# Mutating an antibody Fv against a Ferrovibrio redox disulfide domain protein

The target is the hybrid cluster protein-associated redox disulfide domain protein from Ferrovibrio sp.

Target sequence: MTIGLDDIVDDVLRRQPATFRTFLDYKMRCIGCPIARFHTIGEACRAHHVEPTAFLAALRAVEADQASD

Starting Fv, numbered sequentially along each chain: VH: QVQLQQSGAELVKPGASVKLSCKASGYTFTYYVIQWVKQRPGQGLEWIGEIDPDYGKINYNQKFKGKATLTVDTSSSTAYMQLSSLTSEDSAVYYCANQRAYSDYWGQGTTLTVSS VL: DVVMTQTPLSLPVSLGDQASISCRSSQSLLYEDVVTILHWYLQKPGQSPKLLIYKASNRASGVPDRFSGSGSGTDFTLKISRVEAEDLGVYFCSQALQYPLTFGGGTKLEIK

Co-folded model of the target and the binder:
Amino acid sequence: MTIGLDDIVDDVLRRQPATFRTFLDYKMRCIGCPIARFHTIGEACRAHHVEPTAFLAALRAVEADQASD
Amino acid sequence: QVQLQQSGAELVKPGASVKLSCKASGYTFTYYVIQWVKQRPGQGLEWIGEIDPDYGKINYNQKFKGKATLTVDTSSSTAYMQLSSLTSEDSAVYYCANQRAYSDYWGQGTTLTVSS
Amino acid sequence: DVVMTQTPLSLPVSLGDQASISCRSSQSLLYEDVVTILHWYLQKPGQSPKLLIYKASNRASGVPDRFSGSGSGTDFTLKISRVEAEDLGVYFCSQALQYPLTFGGGTKLEIK
């Protein structure tokens, strides 16, 4: 799967648990709240003032590393 | 075709405990939290709490701490809620639910009647 | 806890009428100026609740366009442009911004 801005935060964390560290590194504190099930990666970036291109690249790098088996 | 199938109606005496079940099918059980909701006759909805089937992490409404205990059995894709020290205030319909961003799924409800 | 207050408690209508239901929260449901975590549910007679509107204004899958949600901050409205028999039941607003999740007291839409 390819992570995009319209994916729900919690869905990404559940299907690709290795991304949890990336969310923490970018100080995305929404991951411990009920809103993680209701807002997208794009909404989280806006809420936390995170540049979305860099964040997506970081998430996708984790995704690619997990898939290279 | 996500389904949450709840256990049947219960008639119990005050002071007893009861364990209600919610069997999930049609999706990967560990992907979504299971929420429990109380509805007394003619009244609104109260959120009891939720359990994350992946790790068993629980968030309780403080009002229900000590009353409700949430558990899961991932091998059977079943969530449970035990209600203890039952009183007439516990008589209600109890729902399990699977809330998602764009849709939701609810069990059919279990009616609990606490009567002497 | 976030208190959700709905009005009216009962809303009698004739089929084809426009209906409007109000929900107020005790604190803002706007997350970081980006998204409003307010949902509406419909519970038809004898059925479980079902999601109708999510994030204040978005219709859930299969919900007809006669339903619309609006509002921000603490003040929210659900409108039905032309009530049909299948719309009868109890409407609940809810917030999922923070624990515990809370619901409004409900508004019963019924035929007068």

All structures and changes in binding described here are computed predictions, not measurements.

## Round 1: heavy-chain V33S + light-chain Y31Q

In the heavy-chain V33S + light-chain Y31Q variant, predicted recognition of the target is poorer than in the starting design. In CDR-H1, V33 packs against target R37, whereas serine hydrogen-bonds to target R14. In CDR-L1, Y31 lies against target I35, H39 and A47 and hydrogen-bonds to H48; glutamine keeps only I35.

Losing the broad aromatic surface is a plausible cause, although the two mutations are not separated. The starting design remains the template, the best design so far and the basis for the next round.

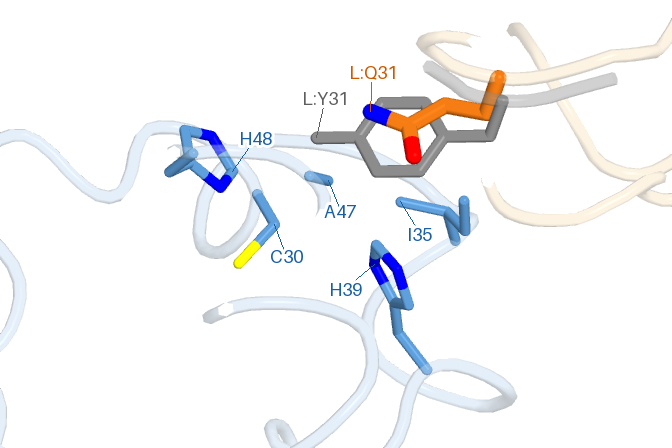
Light-chain Y31Q near target I35, H39, A47 and H48, with the old side chain in gray, the new one in orange and target residues in blue. Each close-up shows one of several predicted models, with close polar atoms joined by dashes; the text counts only contacts that most of the models share.

## Round 2: heavy-chain Y31S

Heavy-chain Y31S is predicted to bind about as well as the template. This CDR-H1 tyrosine forms a backbone hydrogen bond with target R14 and rests against R15, while serine only grazes R14. The ring therefore seems to contribute little here. The template is unchanged.

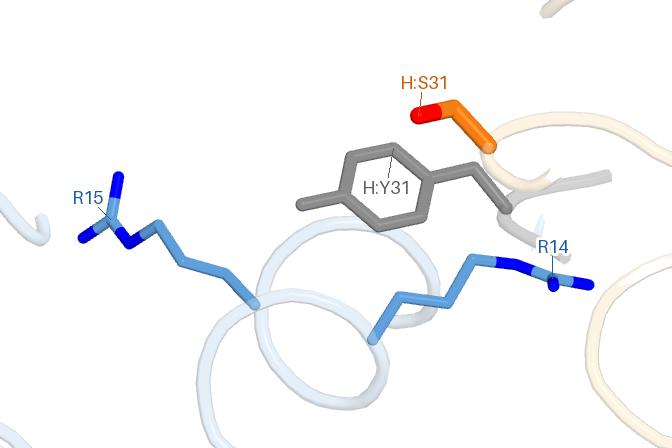
Heavy-chain Y31S beside target R14 and R15.

## Round 3: heavy-chain P53L + light-chain E32L

Heavy-chain P53L + light-chain E32L is a large loss for predicted binding. In the template, P53 in CDR-H2 has no persistent contact with the target, and E32 in CDR-L1 touches target A47. The variant cannot be placed on the target with confidence, so contacts offer no explanation. Removing proline might loosen its loop, and leucine might be poorly suited to a glutamate's surroundings, but both ideas are conjecture. Neither mutation is kept.

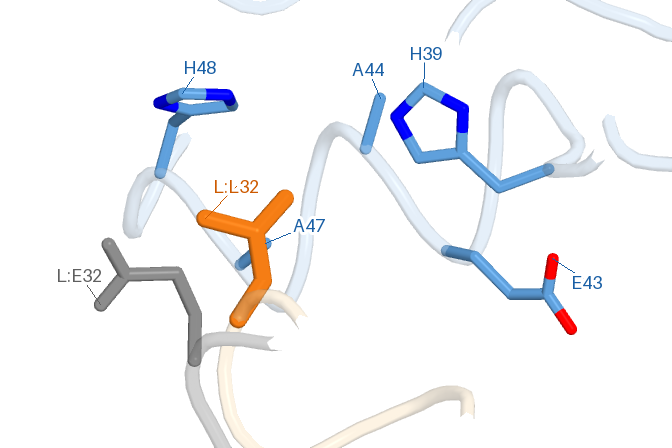
Light-chain E32L, laid onto the earlier design's pose, near target H39, E43, A47 and H48.

## Round 4: heavy-chain D54L

Heavy-chain D54L leaves the Fv a stronger binder in the prediction. The CDR-H2 aspartate scarcely reaches target R14, whereas leucine packs against it. Arginine carries its charge at the end of a hydrocarbon stem, and with heavy-chain D52 already pairing with that charge, a nonpolar neighbour may be more useful than another acid.

Contacts also appear elsewhere. Heavy-chain R100 forms a salt bridge with target D11, heavy-chain A101 makes a backbone-to-backbone hydrogen bond with target R37, and light-chain Y54 meets target F38. The D54L variant becomes the template.

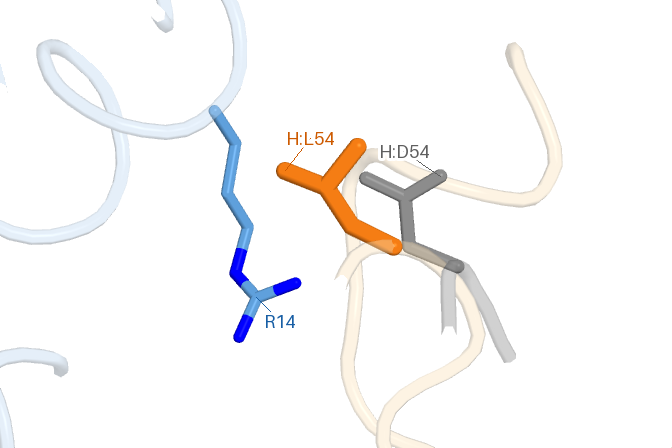
Heavy-chain D54L beside target R14.

## Round 5: heavy-chain Y31R + Y55F

Once heavy-chain Y31R + Y55F is made, the Fv is expected to grip the target more tightly than the template does. Arginine at position 31 lies against target R14 and R15, as tyrosine does in the template. The visible difference is in CDR-H2, where Y55 only brushes target L13 and phenylalanine packs against it.

Dropping the hydroxyl may let the ring settle on this nonpolar side chain, but the improvement can only be assigned to the pair. Both mutations enter the template.

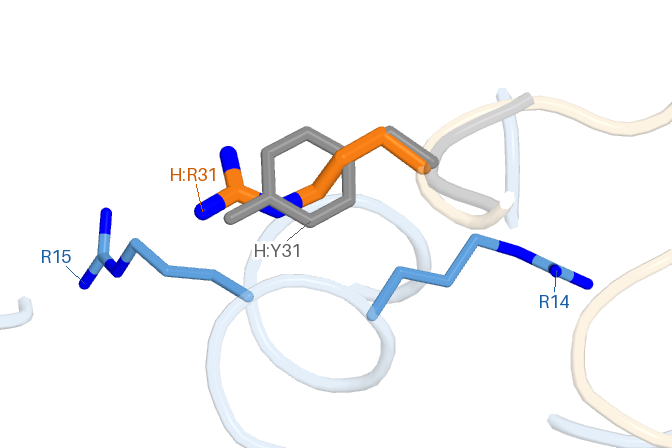
Heavy-chain Y31R beside target R14 and R15.

## Round 6: light-chain Y31I

In the light-chain Y31I variant, modelled recognition of the target is poorer. Like glutamine in round 1, isoleucine retains target I35 but gives up H39, A47 and the hydrogen bond to H48. This time the mutation stands alone, which suggests that hydrophobicity is not enough: the site appears to reward the reach of the ring and its hydroxyl. The template keeps tyrosine.

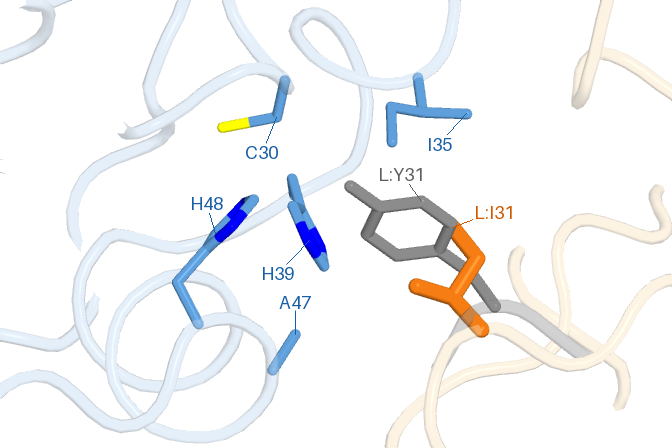
Light-chain Y31I near target I35, H39, A47 and H48.

## Round 7: heavy-chain Y32S

Compared with the template, heavy-chain Y32S gives weaker predicted binding. This CDR-H1 tyrosine lies at the fringe of target D11 and R14, and serine stays marginally in touch with R14 alone. However, heavy-chain F55 also loses target L13. The ring may help to position the surrounding loops, a role serine could be too small to fill. The mutation is discarded.

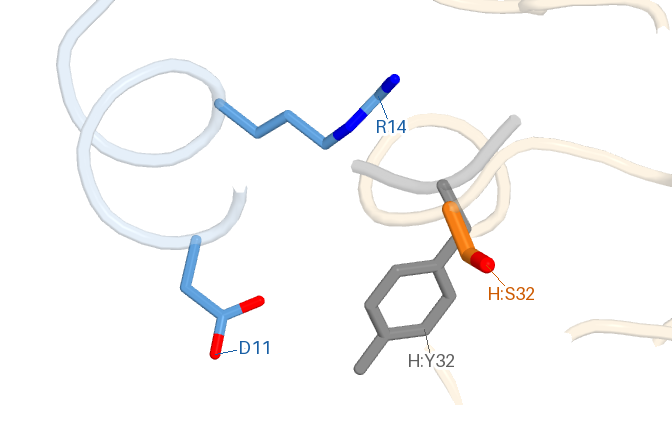
Heavy-chain Y32S near target D11 and R14.

## Round 8: heavy-chain Y102R + light-chain V34D

Heavy-chain Y102R + light-chain V34D is a predicted loss for binding. In CDR-H3, Y102 has no lasting target contact in this template, and arginine adds a hydrogen bond to the backbone of target D6. In CDR-L1, V34 sits against target E43, R46 and A47; aspartate forms a salt bridge with R46 but leaves the other two.

An exposed salt bridge may not repay the lost packing, especially with the acidic E43 nearby. Heavy-chain R31 and F55 also lose their packing, so the cause is not isolated. The template stands.

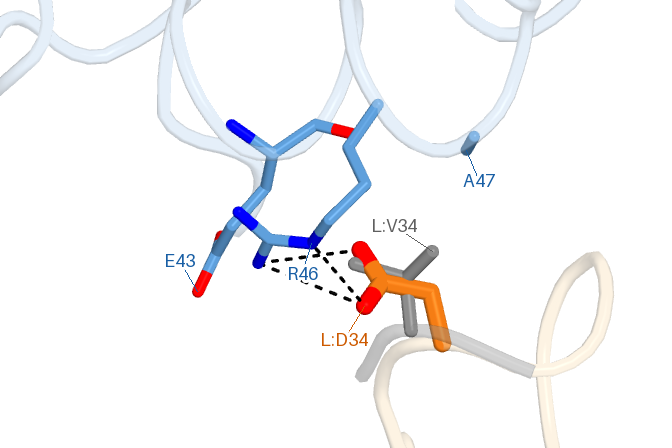
Light-chain V34D near target E43, R46 and A47.

## Round 9: heavy-chain R31Y + L54D

Heavy-chain R31Y + L54D, which restores two starting residues, leaves the Fv a much weaker binder by prediction. Tyrosine makes a backbone hydrogen bond with target R14 in place of arginine's packing on R14 and R15. Leucine covers target R14 and P17 in the template, while aspartate hardly reaches R14.

Heavy-chain T30, F55 and R100 also lose their respective contacts with target R14, L13 and D11. The result agrees with the benefit of leucine in round 4, though position 31 may contribute. Neither reversal is adopted.

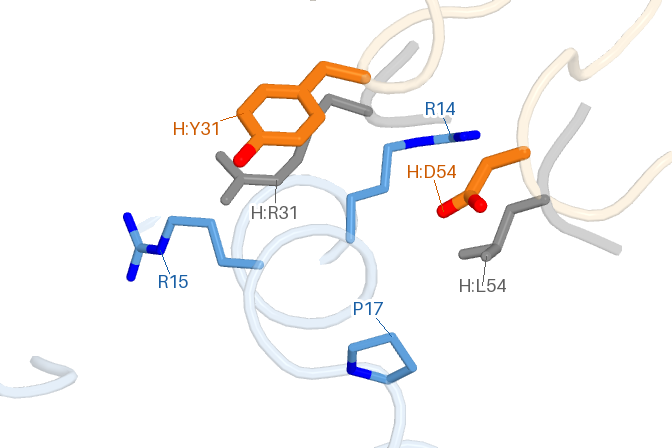
Heavy-chain R31Y + L54D near target R14, R15 and P17.

## Round 10: heavy-chain K57R

With heavy-chain K57R, the Fv is expected to hold the target about as tightly as the template does. Both side chains merely skim target G32 from CDR-H2, so exchanging one long cation for another probably matters little at this edge. Lysine stays.

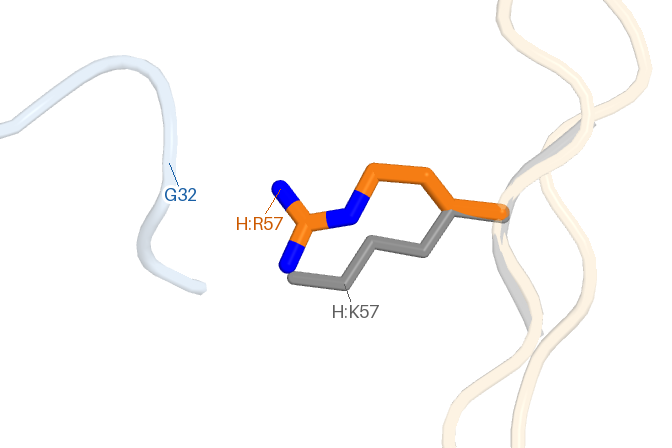
Heavy-chain K57R near target G32.

## Round 11: heavy-chain D52G

In the heavy-chain D52G variant, predicted recognition of the target is intact. Glycine removes the CDR-H2 salt bridge to target R14, and heavy-chain T30 and R31 lose contacts with that arginine, as F55 does with target L13. The contacts do not explain this tolerance, and they show that a modelled salt bridge need not be essential. The template retains D52.

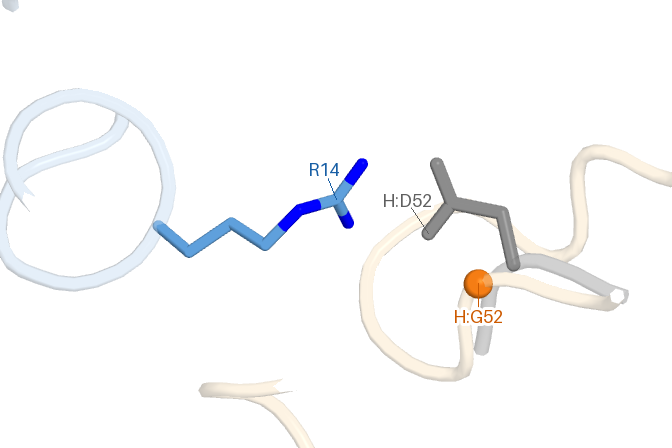
Heavy-chain D52G beside target R14.

## Round 12: heavy-chain E50W + Y102M

Against the template, heavy-chain E50W + Y102M gives far weaker computed binding. E50 in CDR-H2 forms a salt bridge with target R37, which tryptophan replaces with packing against P34 and R37. Neither tyrosine nor methionine at position 102 holds a steady contact.

Heavy-chain F55 shifts from target L13 to R14 and P17, and heavy-chain R31 trades its packing for a backbone hydrogen bond. A bulky ring that leaves R37 without its counter-charge is the likelier cause, although E50W is not tested alone. Both mutations are dropped.

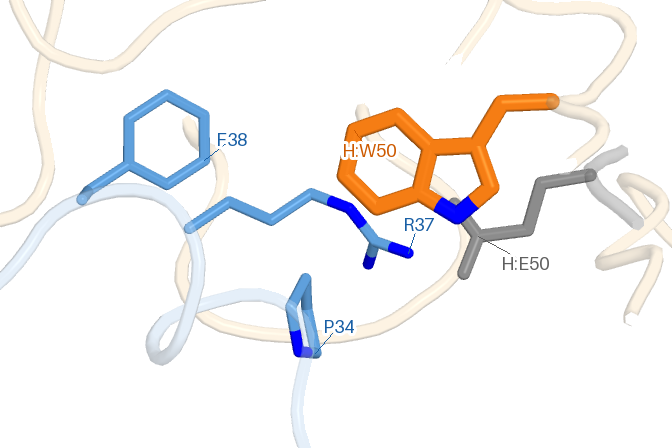
Heavy-chain E50W near target P34, R37 and F38.

## Round 13: heavy-chain V33I

Heavy-chain V33I is predicted to be binding-neutral. Valine contacts target R37, whereas the slightly longer isoleucine contacts R14, and heavy-chain T30 loses its backbone hydrogen bond to R14. One nonpolar contact with an arginine seems to substitute for another. Valine remains in the template.

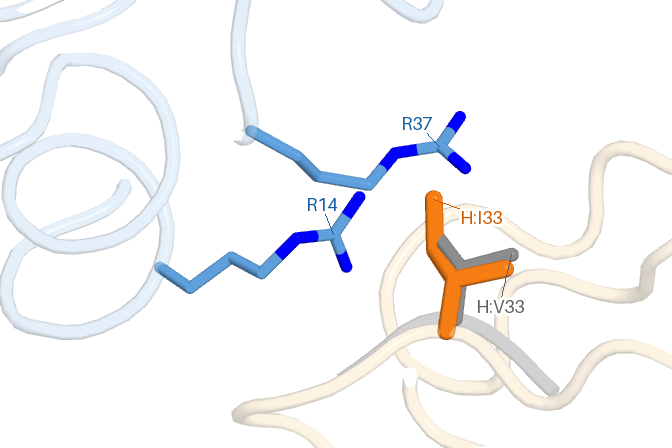
Heavy-chain V33I near target R14 and R37.

## Round 14: heavy-chain R31G + L54Y

Heavy-chain R31G + L54Y leaves the Fv a weaker binder in the model. Glycine offers a backbone hydrogen bond to target R14 but none of arginine's packing on R14 and R15. Tyrosine keeps leucine's contact with target P17 and loses R14.

Heavy-chain F55 moves from target L13 to R14, and the heavy-chain R100 and A101 bonds gained in round 4 disappear. The larger ring may fit less well than leucine, or glycine may loosen CDR-H1. The template is retained.

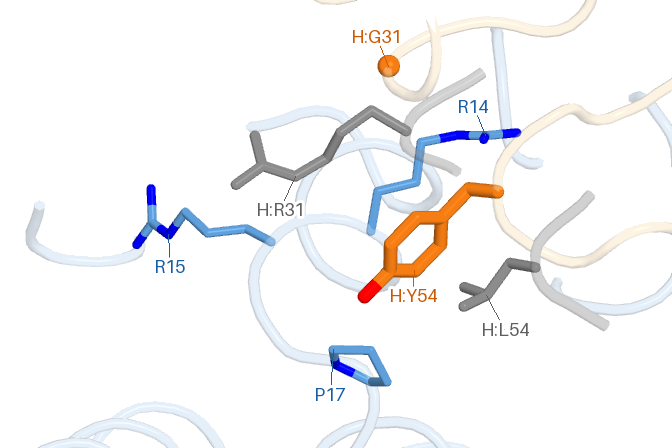
Heavy-chain R31G + L54Y near target R14, R15 and P17.

## Round 15: heavy-chain Y32H + Q99M

Once heavy-chain Y32H + Q99M is made, the predicted grip on the target is tighter than the template's. Histidine grazes target R14, where tyrosine grazes both D11 and R14. In CDR-H3, methionine stays at the margin of target R37 and F38, just as glutamine does.

These faint contacts do not account for the gain. Histidine preserves a ring, unlike serine in round 7, and methionine may pack better within the Fv, but neither effect is isolated. The pair is carried into the template.

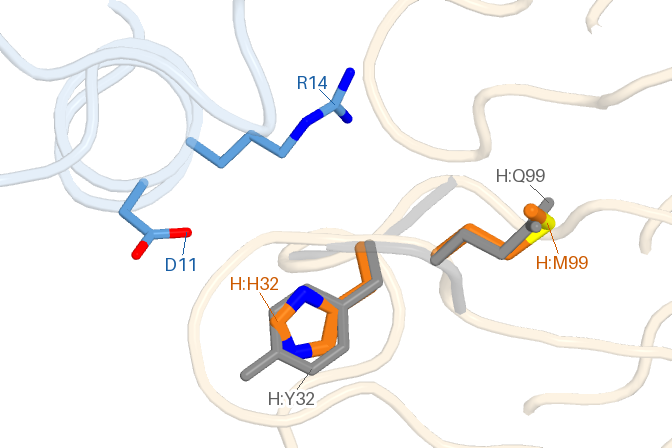
Heavy-chain Y32H + Q99M near target D11 and R14.

## Round 16: heavy-chain R100Q + light-chain K55W

In the heavy-chain R100Q + light-chain K55W variant, predicted recognition of the target is far poorer. In CDR-H3, glutamine loses arginine's salt bridge to target D11 and only brushes D11, R37 and F38. In CDR-L2, tryptophan preserves lysine's packing on target F38 and the hydrogen bond to its backbone, and adds T40, but cannot form the salt bridge to E43.

Heavy-chain F55 and light-chain Y54 also lose target L13 and F38, respectively. Leaving both target acids unpaired probably outweighs the added packing, though each mutation's share is unknown. Neither is kept.

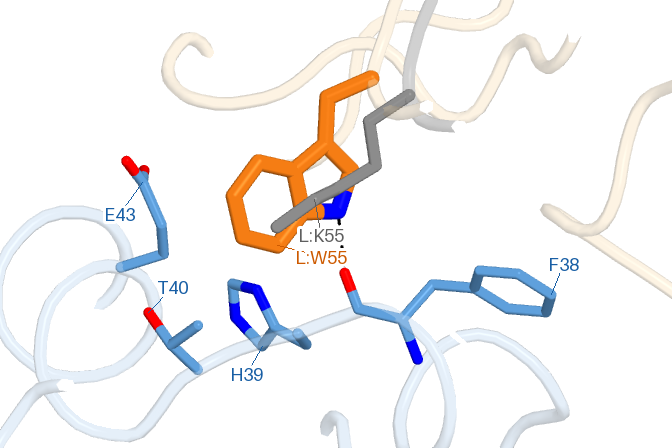
Light-chain K55W near target F38, T40 and E43.

## Round 17: heavy-chain Y102K

Heavy-chain Y102K and the template are about equivalent in predicted binding. Lysine rests against target I8, where tyrosine has no stable contact, but this brings no clear benefit. The position appears permissive, which points tentatively to the partner mutations in rounds 8 and 12. Tyrosine stays.

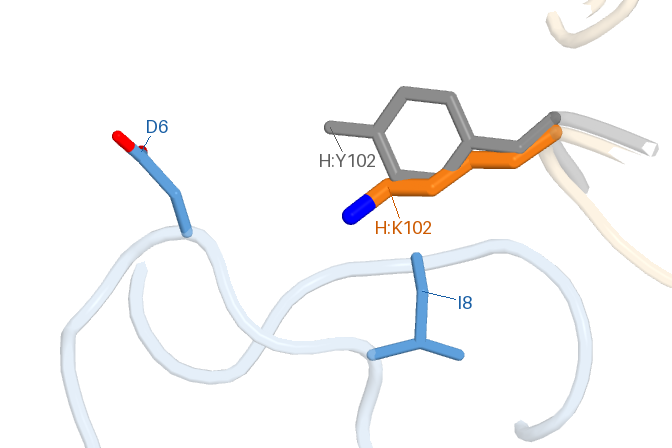
Heavy-chain Y102K near target D6 and I8.

## The resulting design and the target's preferences

The best design is the template from round 15, carrying heavy-chain Y31R + Y32H + D54L + Y55F + Q99M and the original light chain. It is predicted to bind far better than the starting Fv, with a confidently modelled interface.

Final sequence: VH: QVQLQQSGAELVKPGASVKLSCKASGYTFTRHVIQWVKQRPGQGLEWIGEIDPLFGKINYNQKFKGKATLTVDTSSSTAYMQLSSLTSEDSAVYYCANMRAYSDYWGQGTTLTVSS VL: DVVMTQTPLSLPVSLGDQASISCRSSQSLLYEDVVTILHWYLQKPGQSPKLLIYKASNRASGVPDRFSGSGSGTDFTLKISRVEAEDLGVYFCSQALQYPLTFGGGTKLEIK

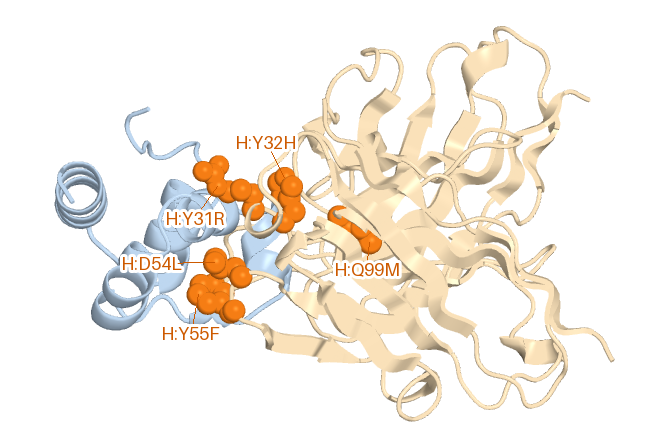
The whole final complex, with the target in pale blue, the binder in pale orange and side chains that differ from the start as orange spheres.

Around target L13, R14 and P17, the predictions favor nonpolar packing. Leucine at heavy-chain 54 has the most direct support, while phenylalanine at 55 and arginine at 31 are supported as a pair, as are histidine at 32 and methionine at 99. Aspartate at 54 and serine at 32 are best avoided.

Across target I35, H39, A47 and H48, the predictions favor tyrosine at light-chain 31 over smaller replacements. Target F38 is surrounded by light-chain H39, Y54, K55 and A96 and heavy-chain A101, and target P34 by light-chain Y99 and L101, although most of these residues are untested.

On the evidence of paired mutations, the predictions also favor an acid at heavy-chain 50 for target R37, bases at heavy-chain 100 and light-chain 55 for target D11 and E43, and a small nonpolar residue at light-chain 34. Heavy-chain 52, 57 and 102 appear more tolerant. The main things to avoid are trading those charge pairs for bulky or neutral side chains, and giving up broad packing for an isolated polar contact.